# Notebook: a nanobody against a RelE/ParE-family toxin

The target is a RelE/ParE-family toxin of a type II toxin-antitoxin system, from Actinomadura.

Target sequence: MGGGGPTGGDVPRGGHALPARGNRVKIEWSPAAKRSAARFMRDQDGMCRLVAAIDRLADDPRPPDAFIRGEYHRLRIGPYRVMYLIQDQLITIDHVDRIADQGE

Starting nanobody, numbered sequentially from its first residue: QVQLQESGGGSVQAGGSLRLSCVASGSGFIVLDVDWYRQAPGKQRELVAGITISGRTNYGDFVKGRFTISRDNAKNTVYLQMDSLKPEDTAVYYCAAKFLIDFDSTGTYWGHGTQVTVSS

In silico complex, binder last:
Amino acid sequence: MGGGGPTGGDVPRGGHALPARGNRVKIEWSPAAKRSAARFMRDQDGMCRLVAAIDRLADDPRPPDAFIRGEYHRLRIGPYRVMYLIQDQLITIDHVDRIADQGE
Amino acid sequence: QVQLQESGGGSVQAGGSLRLSCVASGSGFIVLDVDWYRQAPGKQRELVAGITISGRTNYGDFVKGRFTISRDNAKNTVYLQMDSLKPEDTAVYYCAAKFLIDFDSTGTYWGHGTQVTVSS
């Protein structure tokens, strides 16, 4: 049965997820971050790059291009800014904005 | 509507190579993780390779460095380069992708499969 069988969802492997990725820092999105990012879903390429960059934070939580102010880290991905917090082994995505929306 | 399409299968002699493609089409989604599975007649489906949105990869034990998974996010395409093919690699190969649909909801979709036949 090609194409996931007759209904496309009939052949789950229970393990839709990849094997464990080792000792990566966990990433969690706040409800506010999800809402703020959802505004930009029409920019599929931009949002794909943003989600990929956030996924890389699990391996490198403090990249050199992140700006630090107080407890917050700010990372720019194209026209977007992501605000996040690092607490032990957890990164919390706090907010996503587009730079033009922030006073332009 | 999200759709996945595999391509690149075919027949090849042992020792040969094939490159499979899995293309996601539609709108309103982000492709997160993508896995390739294979299933030979009478056997259980098994994981071949997986790749995350950021490019981290993993492989089934039987691959032993012969296959390479990669992705081009701009094209919503994931590739499986298969080298040093053996008759036991004969199977239908499926891609399965996890999609982010509303930034909070995810779903897994499967392609239709592409046949790979390796003759001795």

Every structure and every effect on binding described here was computed, by scoring interfaces in predicted structures; nothing was measured.

## Round 1: T52→N and I53→E

Two neighbors in CDR2 change together, T52→N and I53→E, and the pair ranks lower than the starting design, which stays as the template. In the template, T52 packs against the target's L18, while I53 lies on C48, V51, A52 and D55 of the target. Neither replacement keeps a steady contact, and S54 beside them loses its hydrogen bond to D55. A likely reason is that E53 puts a negative charge where a greasy side chain had sat, close to the target's own acidic D55.

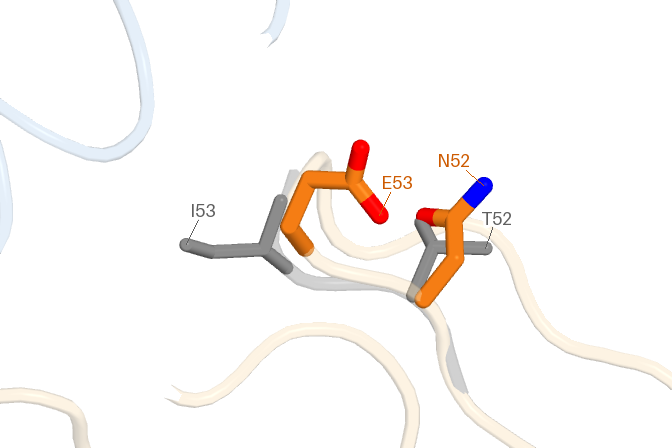
Close-up of T52→N and I53→E, old side chains gray and new ones orange; no target residue, which would be blue, is close enough to be drawn. The close-ups each come from a single predicted structure, whose polar contacts are dashed; a bond that most other predictions lack is treated as absent in the text.

## Round 2: G28→L, I30→R, V34→I and I53→L

Four mutations go in at once: G28→L, I30→R and V34→I in CDR1, and I53→L in CDR2. The variant scores far below the template, which is kept. I30 had packed on the target's M41, M47 and C48, and I53 on C48, V51, A52 and D55; G28 only grazed the target and V34 had no steady contact. The model settles on no reliable pose for the variant, so its new contacts can't be read. R30 is a plausible contributor, since it brings charge to a hydrophobic patch, but the four changes are not separated.

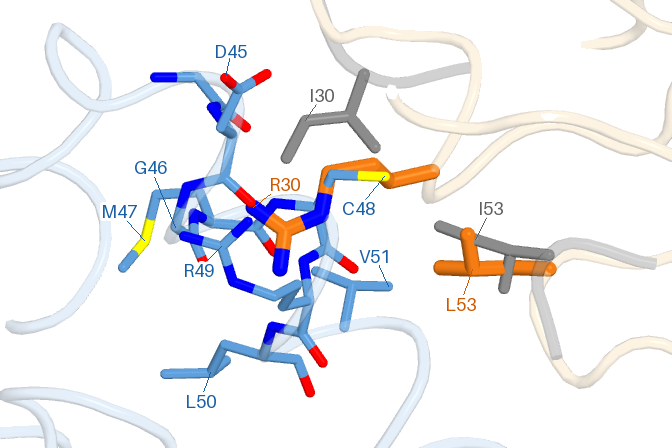
Close-up of I30→R and I53→L, with target residues including M47, C48 and V51.

## Round 3: D33→K and R56→K

With D33→K in CDR1 and R56→K in CDR2, the design ranks level with the template, and neither mutation is carried forward. D33 had packed on the target's L18, a contact K33 doesn't keep. R56 had formed a salt bridge with the target's D59 while sitting close to two like-charged residues, R21 and R24. K56 is still positive and keeps the bridge to D59, but no longer packs on the arginines. Elsewhere I30 gains V51 and I53 loses C48, so small gains and losses may simply cancel.

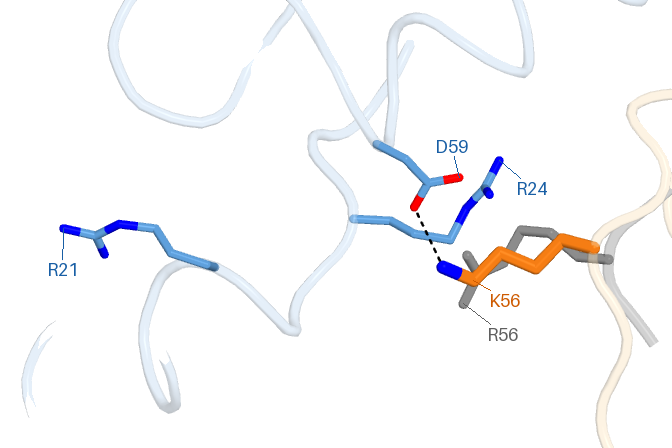
Close-up of R56→K, with the target's R21, R24 and D59.

## Round 4: L32→W and D33→W

Two adjacent CDR1 residues become tryptophan, L32→W and D33→W. This version is predicted to bind more weakly, and the template is unchanged. Both new rings do find the target: W32 packs on W29, where L32 had only brushed V51, and W33 packs on H16 instead of L18. But the pose moves, and R56 loses R24, N73 loses C48 and F103 loses M41. Two bulky side chains probably gain their own contacts at the expense of others.

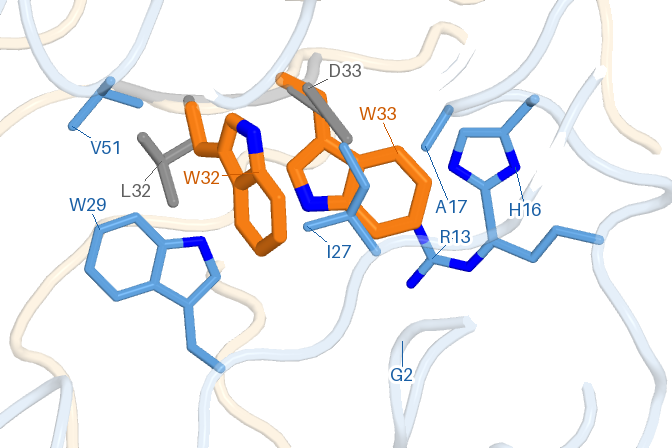
Close-up of L32→W and D33→W, with target residues including H16, W29 and V51.

## Round 5: F29→W and D104→E

F29→W in CDR1 and D104→E in CDR3 leave the ranking about where it was, and the template stays. F29 makes a hydrogen bond through its backbone to the target's Q44, and W29 makes the same one. D104 lies loosely near the target's K34; E104 does too, and also grazes R35. Each mutation preserves the character of the side chain, aromatic for aromatic and acid for acid, which probably explains why so little changes.

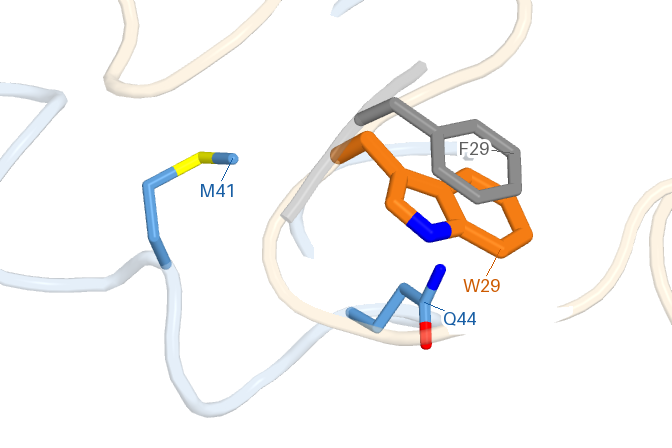
Close-up of F29→W, with the target's M41 and Q44.

## Round 6: D33→Q and R56→L

Here D33→Q in CDR1 joins R56→L in CDR2. The result scores neither clearly above nor clearly below the template, which remains in place. Q33 trades packing on L18 for a light touch on R21. L56 can't form the salt bridge to D59, and it keeps only the packing on R24. I30 gains V51 and S54 gains the target's R56, while N73 loses C48. It seems the bridge to D59 adds little net benefit in this setting, although D33→Q could be masking a cost.

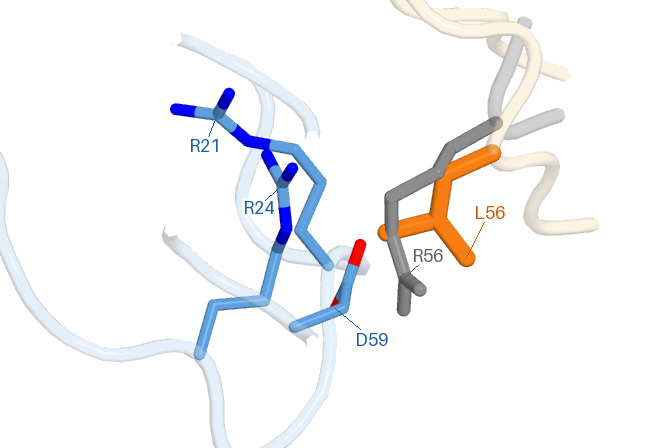
Close-up of R56→L, with the target's R21, R24 and D59.

## Round 7: L32→P, I53→L, S54→K and L100→I

The mutations are L32→P in CDR1, I53→L and S54→K in CDR2, and L100→I in CDR3. Together they rank lower, so the template holds. The nanobody takes up a different pose. I100 does well in it, packing on M41, M47, C48 and V51 and bonding to Q44 through its backbone, and P32 packs on Q44 and D45. CDR2 pays: L53 reaches only D45, and K54 has no steady contact where S54 had hydrogen-bonded to D55. The likeliest cost is this loss of the CDR2 contacts, though no single mutation can be blamed.

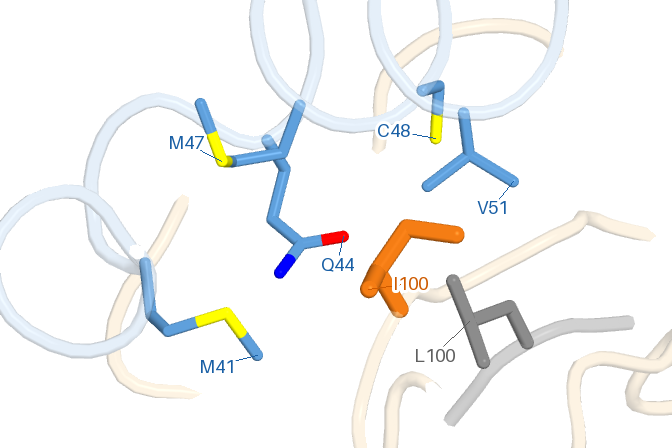
Close-up of L100→I, with the target's M41, Q44, M47, C48 and V51.

## Round 8: V34→P and F103→W

V34→P in CDR1 is paired with F103→W in CDR3, and the variant scores below the template, which is retained. F103 packs on the target's W29, A37, M41 and V51. W103 keeps all four and adds K34, A38 and M47, so contact count alone would suggest the opposite result. P34 only grazes R13, and R56 loses its packing on R24. Perhaps the larger ring fits at a cost the contacts don't show, but the proline may equally be responsible.

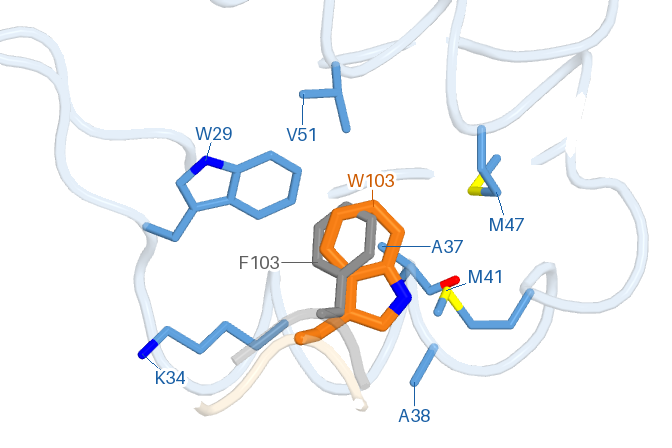
Close-up of F103→W, with target residues including W29, A37, M41 and V51.

## Round 9: D35→Y and T52→S

D35→Y in CDR1 and T52→S in CDR2 give a design that ranks higher, and both enter the template. Each original residue had packed on the target's L18. Y35 finds no steady contact of its own, whereas S52 forms a hydrogen bond to D55. That bond, from a small polar side chain to an acid, is the most visible candidate for the gain, though the pose also shifts and the two mutations aren't tested apart.

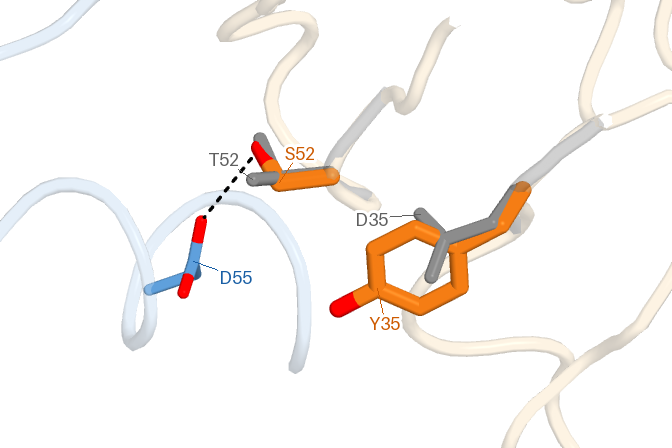
Close-up of D35→Y and T52→S, with the target's D55.

## Round 10: F99→I and T106→I

Two CDR3 positions become isoleucine, F99→I and T106→I. The new design is predicted to bind more tightly, and both mutations join the template. Neither original residue had a steady contact with the target. I99 has none either, and I106 merely skims G5, P6 and T7. These touches are too thin to explain the improvement. An indirect effect through the shifted pose is possible, but nothing in the contacts establishes it.

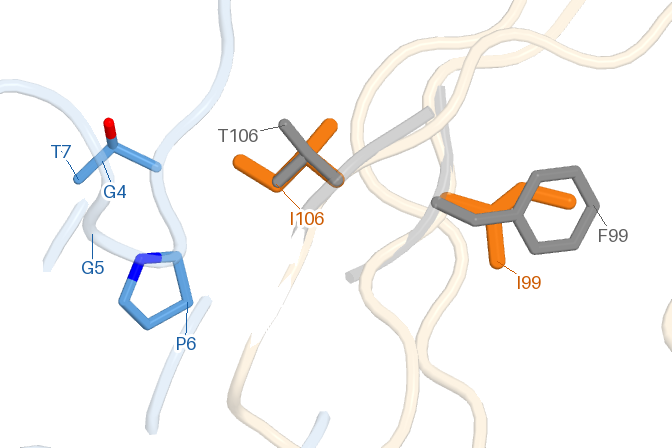
Close-up of F99→I and T106→I, with the target's G4, G5, P6 and T7.

## Round 11: F29→L, L32→V, D33→I and L100→P

Three CDR1 mutations, F29→L, L32→V and D33→I, come with L100→P in CDR3. The combination ranks far lower, and the template is untouched. In that template, F29 bonds to Q44 through its backbone, the D33 side chain hydrogen-bonds to the backbone of the target's G9, and L100 packs on P6. No dependable pose emerges for the variant, so the fate of these contacts is unknown. I33 can't replace the side-chain hydrogen bond of D33, which may be part of the loss.

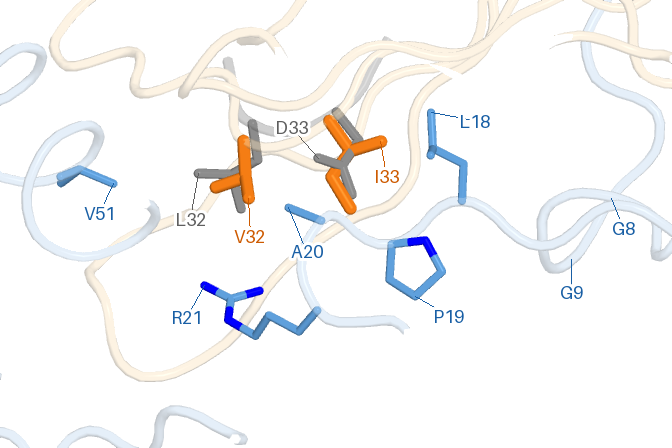
Close-up of L32→V and D33→I, with target residues including G9, L18 and V51.

## Round 12: F103→V and T108→I

In CDR3, F103→V and T108→I drop the design far below the template, which stays. F103 now sits at the center of a broad contact with P6, W29, K34, A37, A38, M41, M47 and V51. V103 retains only K34, A37 and A38. I108 adds packing on V11 and P12, and D104 gains a salt bridge with K34, yet these don't compensate. Valine is probably too small to fill the space the phenyl ring occupied.

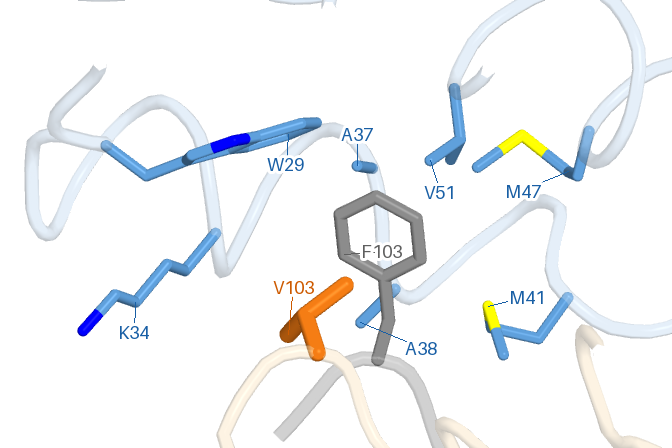
Close-up of F103→V, with target residues including W29, A37, M41, M47 and V51.

## Round 13: G28→I, Y35→D, R56→N and I101→L

This round combines G28→I and Y35→D in CDR1, R56→N in CDR2 and I101→L in CDR3. It scores above the template, and all four are carried forward, which returns position 35 to its original aspartate. Y35 gives up its contacts with D10, P12 and L18. R56 had salt bridges to D55 and D59; N56 keeps a hydrogen bond to D59. I28 and L101 touch the target only lightly. Meanwhile F29 gains packing on M41 and M47, a greasy contact that may contribute, but no mutation can be credited alone.

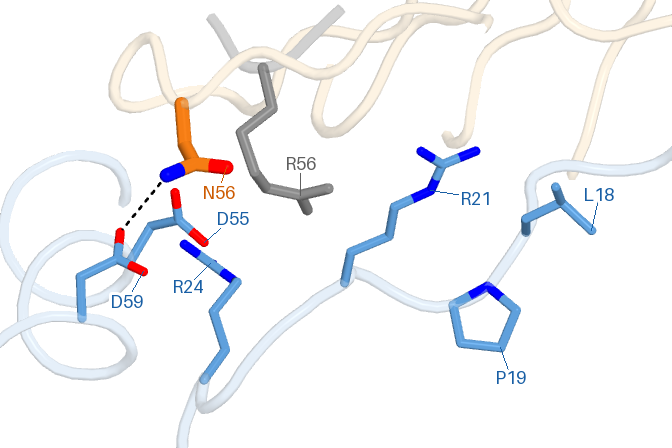
Close-up of R56→N, with target residues including R24, D55 and D59.

## Round 14: F29→Y and S54→N

F29→Y in CDR1 and S54→N in CDR2 are predicted to bind far more weakly together, leaving the template as it was. Y29 loses both the packing on M41 and M47 and the backbone hydrogen bond to Q44. S54 had bonded to D55 through side chain and backbone; N54 bonds to the target's R56 instead. S52 also loses its bond to D55. The larger N54 probably disturbs the tight fit around D55, with Y29 adding a loss of its own.

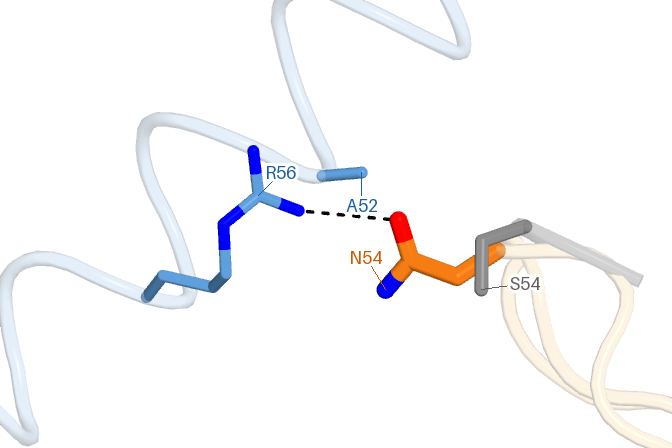
Close-up of S54→N, with the target's A52 and R56.

## Round 15: L32→I and L101→K

L32→I in CDR1 and L101→K in CDR3 send the design far down the ranking, and the template doesn't change. At the mutated positions the contacts look almost the same: I32 still brushes V51 and K101 still brushes M41. The difference shows at F29, which loses M41 and M47. A charged lysine beside a greasy methionine is a plausible cause, though L32→I hasn't been ruled out.

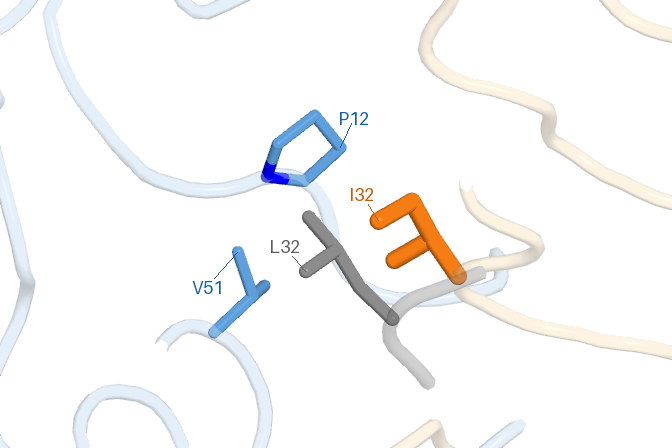
Close-up of L32→I, with the target's P12 and V51.

## Round 16: I53→Y, S54→D, Y59→F and D102→Y

I53→Y, S54→D and Y59→F alter CDR2, and D102→Y alters CDR3. The variant ranks far below the template, which is kept. I53 had packed on V51, A52 and D55, S54 had bonded to D55, and D102 had packed on M41; Y59 had no steady contact. The predicted pose is too uncertain to show what replaces them. D54 would place one acid near another, D55, so repulsion is a reasonable suspect among four changes.

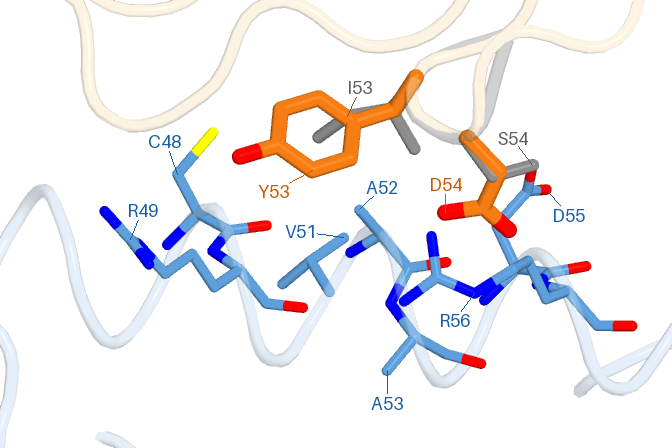
Close-up of I53→Y and S54→D, with target residues including V51, A52 and D55.

## Round 17: S52→T, N56→R, D102→S and I106→T

S52→T and N56→R in CDR2 join D102→S and I106→T in CDR3. The design comes out even with the template, and none of the four is adopted. T52 keeps the hydrogen bond to D55 and adds packing on R21. R56 regains a salt bridge with D59, but again sits near the like-charged R24. S102 only grazes M41, and T106 is as free of steady contact as I106. Polar groups still meet D55 and D59, which may be why the ranking holds.

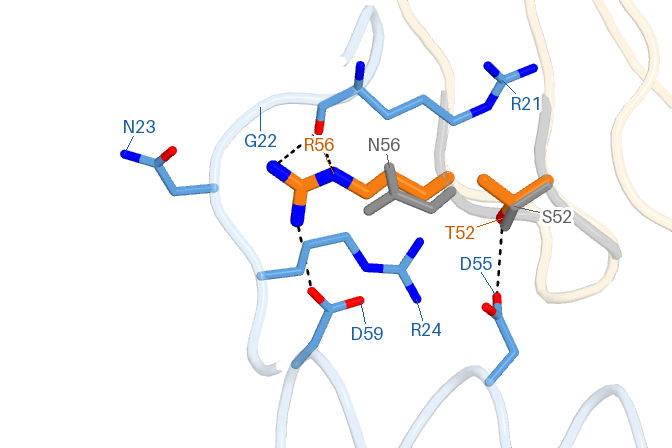
Close-up of S52→T and N56→R, with target residues including R21, R24, D55 and D59.

## The best design and what this target wants

The best design is the template set in round 13. It differs from the start by G28→I, T52→S, R56→N, F99→I, I101→L and T106→I, and is predicted to bind far more tightly.

Final sequence: QVQLQESGGGSVQAGGSLRLSCVASGSIFIVLDVDWYRQAPGKQRELVAGISISGNTNYGDFVKGRFTISRDNAKNTVYLQMDSLKPEDTAVYYCAAKILLDFDSIGTYWGHGTQVTVSS

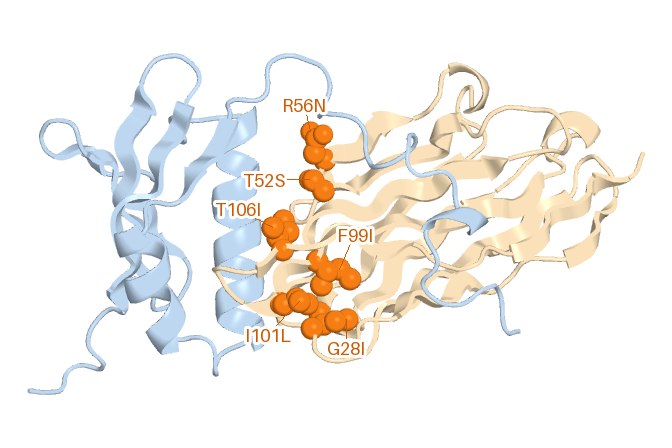
The whole final complex, target pale blue and binder pale orange, with side chains that differ from the start as orange spheres.

The predictions favor a phenylalanine at binder position 103, set among the target's W29, A37, A38, M41 and M47. Valine leaves much of that contact empty, and tryptophan brought no gain, though each came with a second mutation. Position 29 favors an aromatic that keeps its backbone bond to Q44: phenylalanine or tryptophan, with tyrosine doubtful.

Position 53 favors isoleucine against V51 and A52; glutamate, leucine and tyrosine all appeared only in losing combinations. Beside it, small hydroxyl side chains suit the acidic D55: serine at 54, and serine or threonine at 52. Lysine, asparagine and aspartate at 54 all came in losing groups.

Position 56 is forgiving. Arginine, lysine, leucine and asparagine all appear in competitive designs, so a salt bridge to D59 looks optional. Position 33 tolerates polar residues better than tryptophan or isoleucine, again judging from combinations.

What to avoid, on this evidence, is new charge against the greasy surface around M41, M47 and C48, and bulk or acid crowding D55. The benefit of the isoleucines at 28, 99 and 106 remains unexplained by contacts.